# A nanobody interface on a DnaA-like protein from Pedobacter

A glutamate on one of the target's helices meets two nanobody loops at once, accepting or sharing hydrogen bonds with their backbones. The target is a DnaA-like protein from Pedobacter, possibly a single domain of it, and the binder is a nanobody (VHH). All complexes here are modeled, and the binding outcomes are predictions drawn from them, not measurements.

Target sequence: MKPVHIMEMVAEVCGVTTADMQGASRLPDILFAKYITVMILTEDQTADSEIIALFPKHNRIGILYHCRDAFNDLILYNRLFKNWYLESIKRLGDD

Starting nanobody: EVQLVESGGGVVQPGGSLRLSCVASRIPKRSNIGAWYRQTPGNQRDWLATITGMGIEVYADSVKGRFTVSRDNAKNTVYLQMNSLRPEDTALYYCRDIRNSYWGQGTLVTVSS

Predicted complex (target, then binder):
Amino acid sequence: MKPVHIMEMVAEVCGVTTADMQGASRLPDILFAKYITVMILTEDQTADSEIIALFPKHNRIGILYHCRDAFNDLILYNRLFKNWYLESIKRLGDD
Amino acid sequence: EVQLVESGGGVVQPGGSLRLSCVASRIPKRSNIGAWYRQTPGNQRDWLATITGMGIEVYADSVKGRFTVSRDNAKNTVYLQMNSLRPEDTALYYCRDIRNSYWGQGTLVTVSS
Repeated sequence: MKPVHIMEMVAEVCGVTTADMQGASRLPDILFAKYITVMILTEDQTADSEIIALFPKHNRIGILYHCRDAFNDLILYNRLFKNWYLESIKRLGDD
Repeated sequence: EVQLVESGGGVVQPGGSLRLSCVASRIPKRSNIGAWYRQTPGNQRDWLATITGMGIEVYADSVKGRFTVSRDNAKNTVYLQMNSLRPEDTALYYCRDIRNSYWGQGTLVTVSS
């Protein structure tokens, strides 16, 4: 599955749009979708440059480090975030 | 290019157990997300389970509670422990990295009395 298709699938799971994820919104659902997308691509060993290219308004390595740190915190304590991540992984396998 | 080889299939009685192995033969790894599938004749491959590089496990409803996916990173091996096997689990079992579309020969599991 290509990186953009992973982002589209995660957007659907989280109830947001890819346009929202590529913009500057700081709404929690949009941030959650971004963090999940970045971590799935990281775990799939997608090159950092390919991941950064999905976020043209934040085309910097710093967005990846922030998203990964946020994921590691949220996956431990946030039930909704964990449920959206697990559903995203399920759909990735079922594809 | 990563080549994945499945093994551990065989004939087992209902209620029995088997452990399947998925070994990567030309590593370094290309993806830390590994998955198991199965296929019966005339049907599409069904996804069964996924394990992430962080060790998070996700299962299809049909196998949840009976199958366990695990990873040994030192051996570049992903396992599928299958317990409480039923005749409907009879299939050809495949592993792959989630991003890689290559399918190996698979390993046959037959659950029969």

Residues are numbered sequentially along each chain, not by an antibody scheme. At the start, the binder's CDR1 lies along target Glu43, Asp44 and Gln45. CDR2 reaches from Glu43 to a helical surface that includes target Tyr85, Ile89 and Lys90, while CDR3 meets target Asp44, Thr46 and Leu92. Each variant is built on and compared with the baseline, the best design up to that point.

## The loops around target Glu43 and Asp44

N32K+V58A is predicted to leave binding essentially unchanged, and the starting design remains the baseline. In CDR1, Lys32 keeps the backbone hydrogen bond to target Glu43 but gives up the contacts Asn32 makes with target Gln45. In CDR2, the smaller Ala58 rests against target Leu86 in place of Ile89 and Lys90. Either both changes matter little or they cancel.

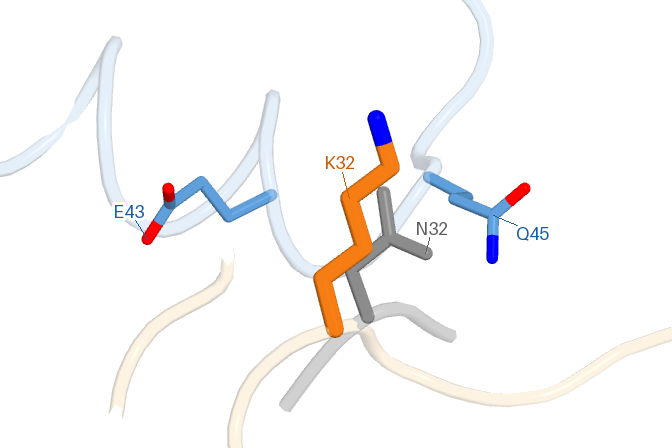
N32K near target Glu43 and Gln45, with the old side chain in gray, the new one in orange and target residues in blue. Here and below, any dashes link polar atoms that lie close in one sampled model; the text goes by what most predictions agree on, which may be fewer bonds.

I98V+R99N is predicted to weaken binding severely, and is dropped. No reliable complex emerges. In the baseline, CDR3 Ile98 lies against target Leu92, and Arg99 forms a salt bridge with target Asp44 and hydrogen bonds to its backbone and to Thr46. Both replacements are shorter and asparagine is uncharged, so CDR3 may lose its hold.

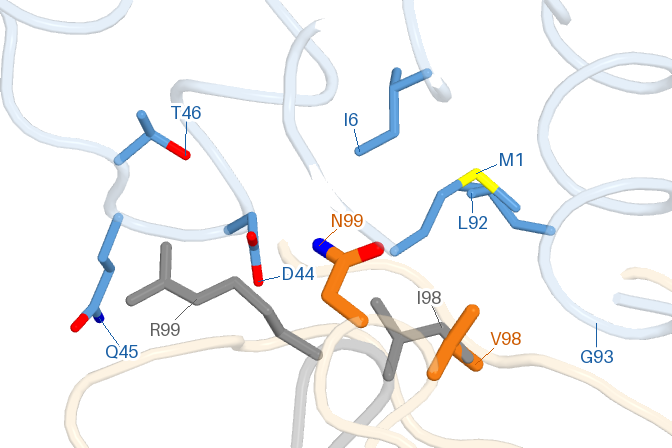
R99N and I98V with target Asp44, Gln45, Thr46 and Leu92.

The CDR2 pair M54E+I56L is also predicted to impair binding greatly. The model cannot place this variant with confidence, and it is set aside. Met54 normally contacts target Glu43 and Phe71, so a glutamate here would put negative charge beside an acid and an aromatic ring. Leu56 could also fit target Tyr85 less well than Ile56 does.

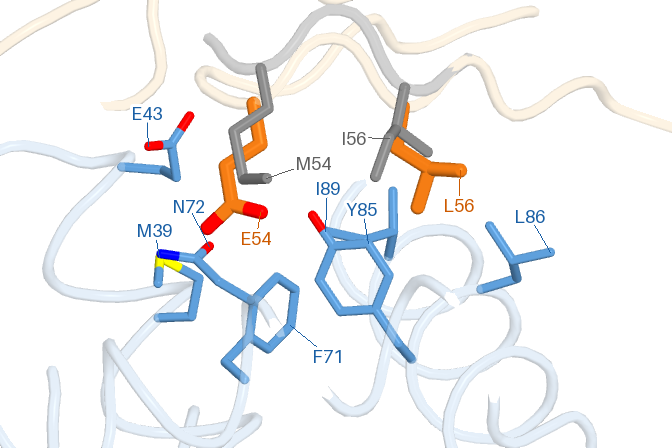
M54E and I56L, overlaid on the earlier pose, with target Glu43, Phe71 and Tyr85.

N32K+I33L is predicted to improve binding and becomes the baseline. Binder Lys32 retains the backbone bond to target Glu43 and now also leans against that residue, losing the Gln45 contacts of Asn32. Leu33 touches Glu43 as Ile33 does, while binder Met54 no longer nestles against it. Lysine plausibly suits this acidic patch, but it brings no net gain alongside V58A, so the benefit may depend on Leu33.

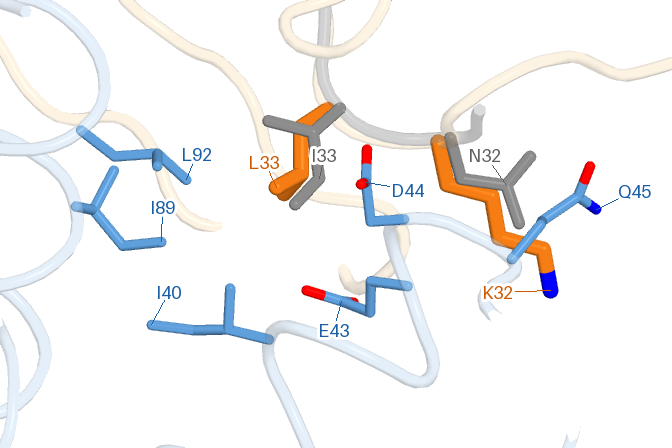
I33L and N32K with target Glu43, Asp44 and Gln45.

With S31N+I98M, the prediction is much weaker binding, and neither substitution is kept. Binder Ser31 hydrogen-bonds to target Asp44, whereas Asn31 only grazes Glu43. Neighboring Lys32 trades its Glu43 contacts, including the backbone bond, for Gln45, and framework Trp47 leaves target Asp94. Met98 still reaches target Leu92, which suggests that the disturbance lies mainly in CDR1.

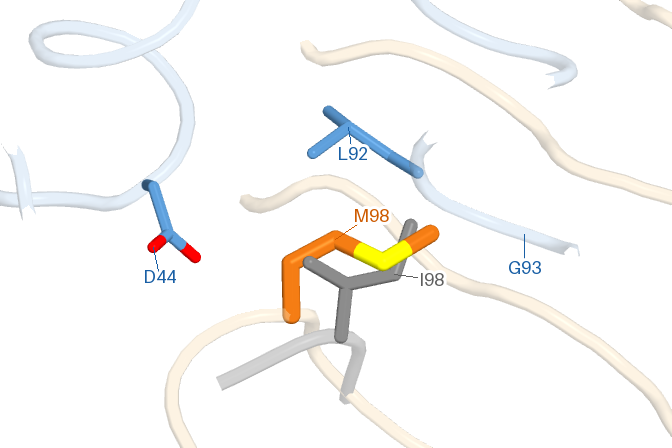
I98M with target Asp44, Leu92 and Gly93.

S31G+T52P is predicted to impair binding sharply and is discarded. It yields no dependable binding geometry. Glycine removes the Ser31 hydroxyl beside target Asp44. Proline replaces Thr52, which sits against target Tyr85 and Ile89, and its ring may distort the CDR2 backbone.

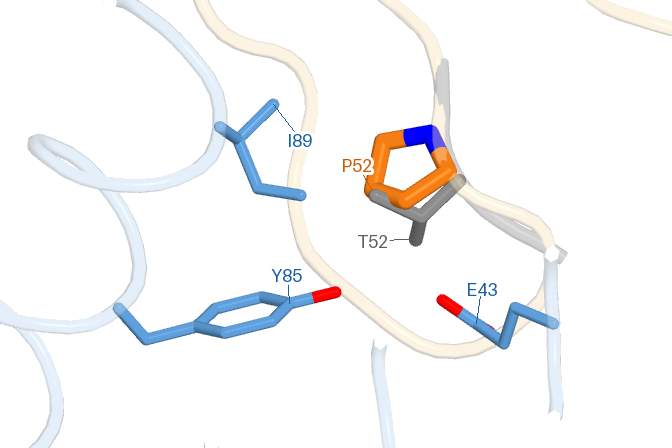
T52P, overlaid on the earlier pose, with target Glu43, Tyr85 and Ile89.

## CDR2 on the helical surface

T52D+E57A is predicted to strengthen binding, and both substitutions are carried forward. Binder Asp52 gives up target Ile89 but gains a hydrogen bond to Tyr85, whose hydroxyl is a natural partner for a carboxylate. It also presses against the like-charged target Glu43, and binder Met54 loses its backbone bond to that residue. Glu57 has no steady contact, and Ala57 just brushes target Leu86. The new bond, or the removal of the charge at 57, may outweigh these costs.

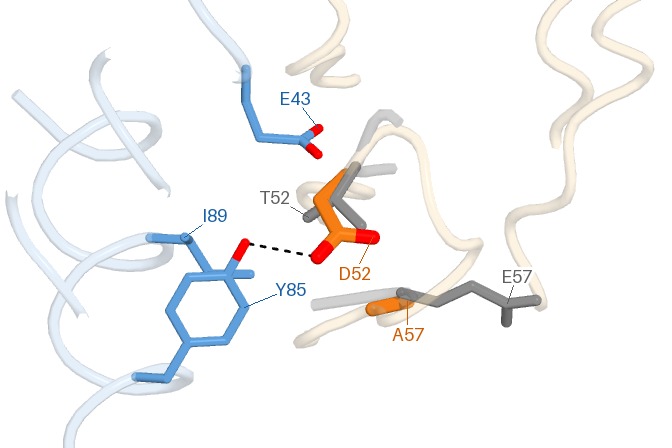
T52D and E57A with target Glu43, Tyr85 and Ile89.

For G34V+V58A, the prediction is improved binding, making this the next baseline. Binder position 34 has no steady target contact as either glycine or valine. Ala58 meets target Leu86, Ile89 and Lys90 just as Val58 does, and binder Met54 gains a contact with target Met39. These small differences do not clearly explain the result. Because V58A also appears in a neutral variant, Val34 may contribute, perhaps by steadying the loop.

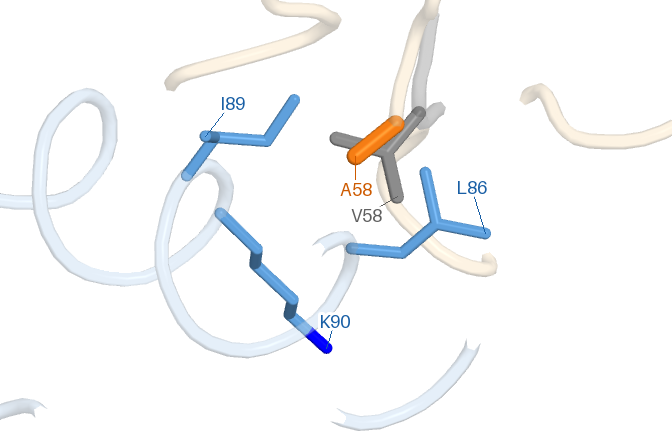
V58A with target Leu86, Ile89 and Lys90.

## CDR3 position 99 and the CDR1 and CDR2 contacts

A58T+R99N is predicted to weaken binding markedly, so the baseline stands. No credible complex is obtained. Threonine adds a polar, branched group where Ala58 fits against target Leu86, Ile89 and Lys90, and asparagine removes the binder's salt bridge to target Asp44. R99N has now accompanied a large loss with different partners, which casts suspicion on it.

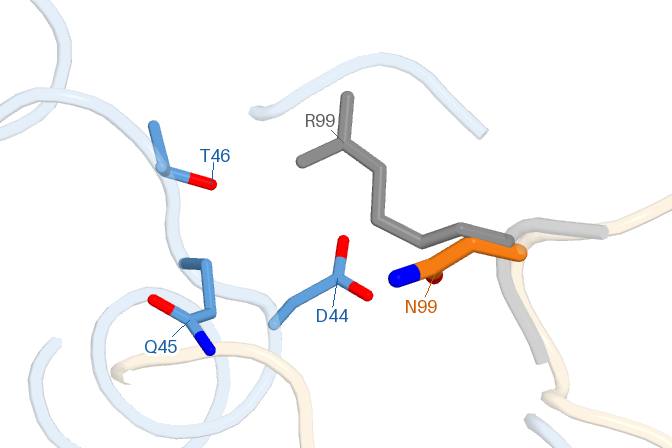
R99N, overlaid on the earlier pose, with target Asp44, Gln45 and Thr46.

G53D+R99G is likewise predicted to impair binding heavily and is rejected. Its placement on the target is uncertain. The backbone of binder Gly53 hydrogen-bonds to target Glu43, so an aspartate could both crowd and repel that residue. Gly99 has no side chain to offer target Asp44.

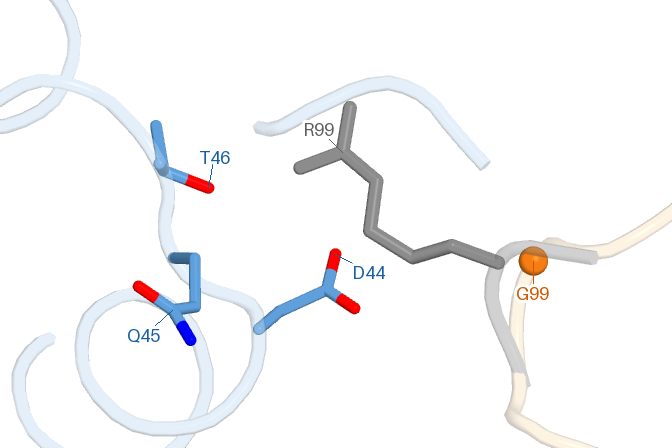
R99G, overlaid on the earlier pose, with target Asp44, Gln45 and Thr46.

Binding is predicted to weaken greatly with A58H+R99S, which is not retained. The nanobody docks differently, with His58 against target Asn72 and Ser99 far from its former partner Asp44, skimming Leu86 instead. A bulky ring at 58, the loss of arginine at 99, or both may make the original arrangement unfavorable.

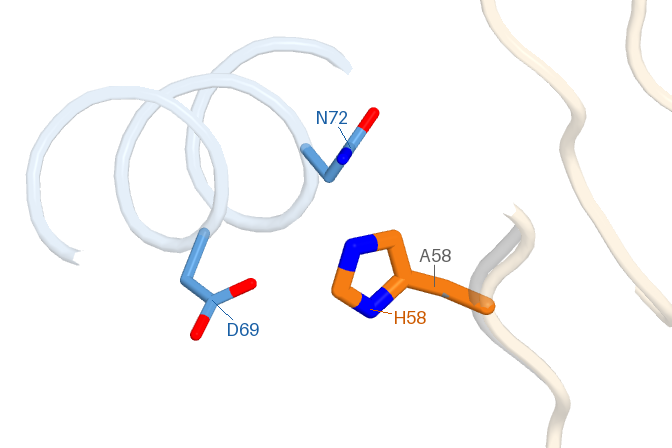
A58H, with the old binder overlaid on the new pose, near target Asp69 and Asn72.

S31K+A58S is predicted to weaken binding, though less drastically, and the baseline holds. Binder Lys31 loses the hydrogen bond to target Asp44 and only brushes Glu43 and Gln45, so positive charge does not appear to replace a well-placed hydroxyl. Ser58 gains a bond to the backbone of target Leu86 but loses Lys90. Binder Lys32 and Asp52 also loosen from Glu43, and Arg99 loses its bond to the Asp44 backbone.

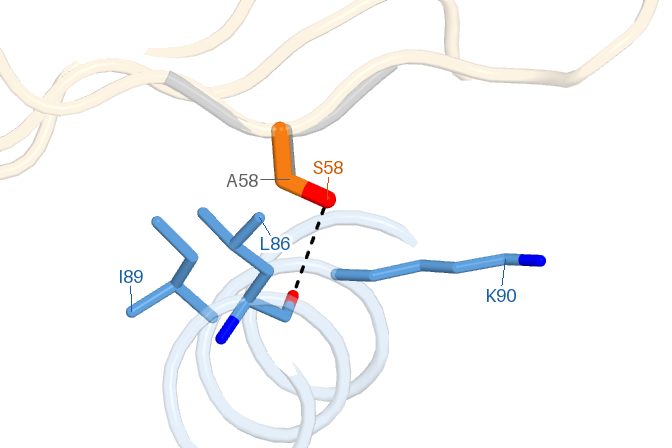
A58S with target Leu86, Ile89 and Lys90.

M54I+R99K is predicted to improve binding and takes over as the baseline. Binder Ile54 keeps only target Met39, dropping Glu43 and Phe71. Lys99 lies against target Asp44 without arginine's salt bridge or backbone bond. Elsewhere, the backbone of binder Lys29 gains a hydrogen bond to target Gln45, and Asp52 eases away from Glu43 while remaining near it. The gain is hard to explain from these contacts, but a long, positive side chain at 99 appears sufficient without a salt bridge.

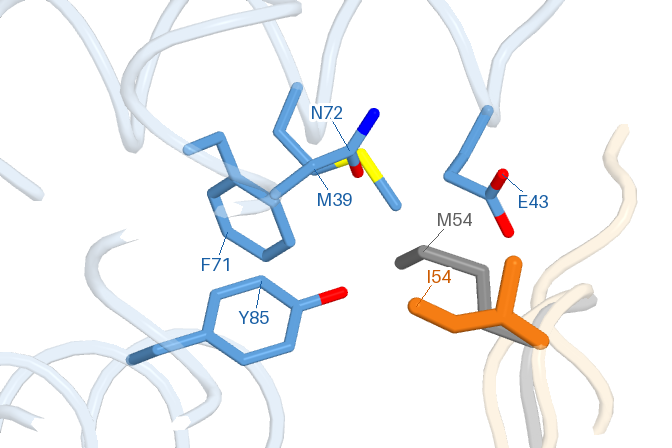
M54I with target Met39, Glu43 and Phe71.

## The CDR2 flank and CDR1 position 31

I56V+A57Y is predicted to impair binding substantially and is abandoned. The model settles on no trustworthy complex. Binder Ile56 spans target Ile75 and Tyr85, and the shorter valine may not cover both. Tyrosine also adds considerable bulk where Ala57 only skims target Leu86 and Ile89.

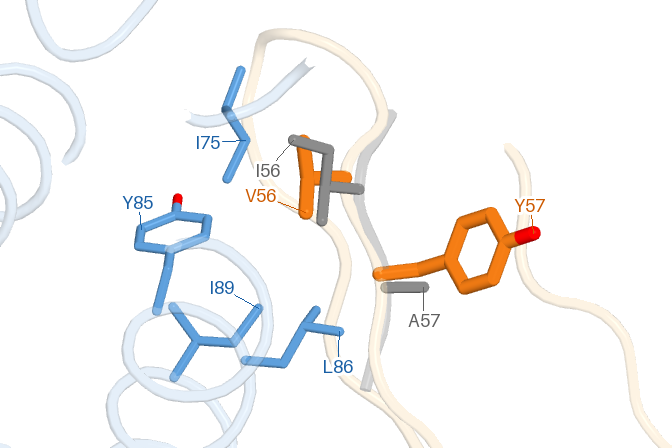
I56V and A57Y with target Ile75, Tyr85, Leu86 and Ile89.

For S31N+T50Y, predicted binding is far weaker, and the baseline is unchanged. The nanobody moves on the target. Thr50 in CDR2 lightly touches target Ile89 and Gly93, but Tyr50 lies against Asn72, Ile75 and Leu76, hydrogen-bonding to Asn72. Asn31 holds no steady contact, and binder Lys32 and Leu33 leave target Glu43. The new contacts, including a salt bridge from binder Arg30 to target Asp44, apparently do not compensate.

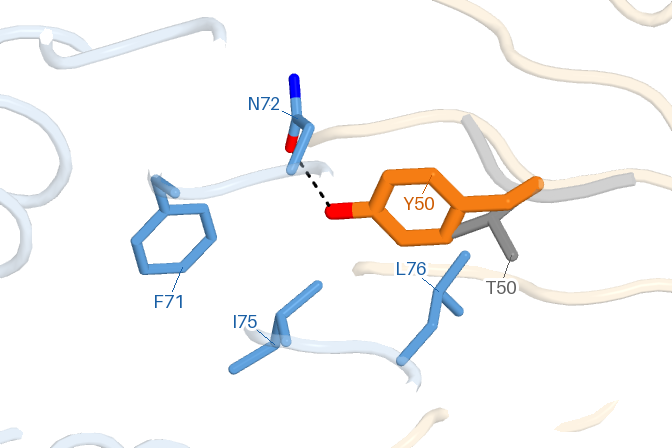
T50Y, with the old binder overlaid on the new pose, near target Asn72, Ile75 and Leu76.

A58Y+I98N is predicted to weaken binding severely and is not adopted. No convincing docked arrangement results. Tyrosine is probably too large for the space Ala58 occupies against target Leu86 and Ile89, and Asn98 would face the nonpolar target Leu92 with a polar amide.

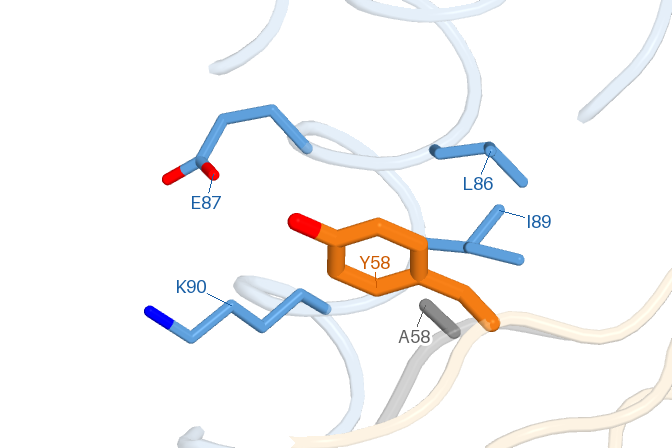
A58Y with target Leu86, Ile89 and Lys90.

S31G+A57S is predicted to impair binding strongly, leaving the baseline in place. Binder Ser31 bonds to target Asp44 and the Glu43 backbone, whereas Gly31 only grazes Glu43 and Gln45. Binder Arg30 loses its backbone bond to Gln45, and Lys32 no longer leans on Glu43. Ser57 makes the same faint contacts with target Leu86 and Ile89 as Ala57, so the missing hydroxyl at 31 is the likelier cause.

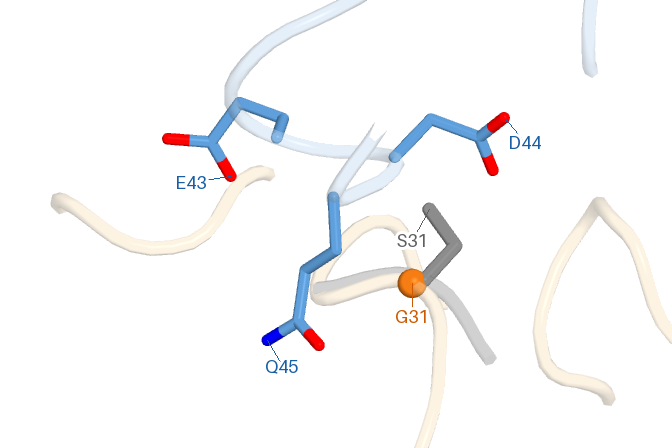
S31G with target Glu43, Asp44 and Gln45.

## The whole interface

The best design carries N32K+I33L+G34V+T52D+M54I+E57A+V58A+R99K. It is predicted to bind far more strongly than the starting nanobody, and its interface is modeled with confidence.

Final nanobody: EVQLVESGGGVVQPGGSLRLSCVASRIPKRSKLVAWYRQTPGNQRDWLATIDGIGIAAYADSVKGRFTVSRDNAKNTVYLQMNSLRPEDTALYYCRDIKNSYWGQGTLVTVSS

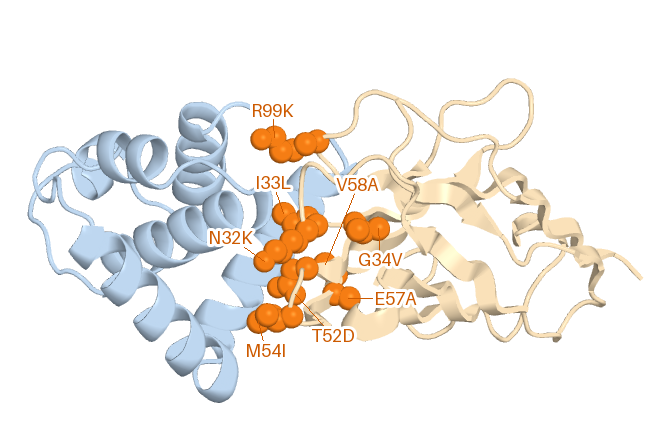
The final complex, with the target in pale blue, the binder in pale orange and side chains that differ from the start as orange spheres.

Because substitutions are tested in pairs, preferences at single positions are inferences. At target Glu43, Asp44 and Gln45, the predictions favor a close network of hydrogen bonds, many from the backbones of binder Lys29, Arg30, Lys32 and Gly53, with Leu33 alongside Glu43. They favor serine at binder position 31, since every variant with asparagine, glycine or lysine there fares worse. Position 99 appears to need a long, positive side chain beside target Asp44: lysine and arginine serve, while asparagine, glycine and serine accompany large losses.

On the helical surface, the predictions favor compact nonpolar side chains: binder Ile54 against target Met39, Ile56 against Ile75 and Tyr85, Ala58 against Leu86 and Ile89, and Ile98 against Leu92. Binder Asp52 supplies a polar partner for target Tyr85. Framework Tyr37 bonds to the backbone of target Gly93, and Trp47 covers Lys90, Gly93 and Asp94, though neither framework residue is varied.

The predictions disfavor aromatic bulk at binder positions 50, 57 and 58, hydroxyl side chains at 58, proline at 52 and replacement of Ile56 or Ile98. They also disfavor acids at 53 or 54, although the tolerated Asp52 shows that negative charge near target Glu43 can be accommodated when it has a hydrogen-bonding partner.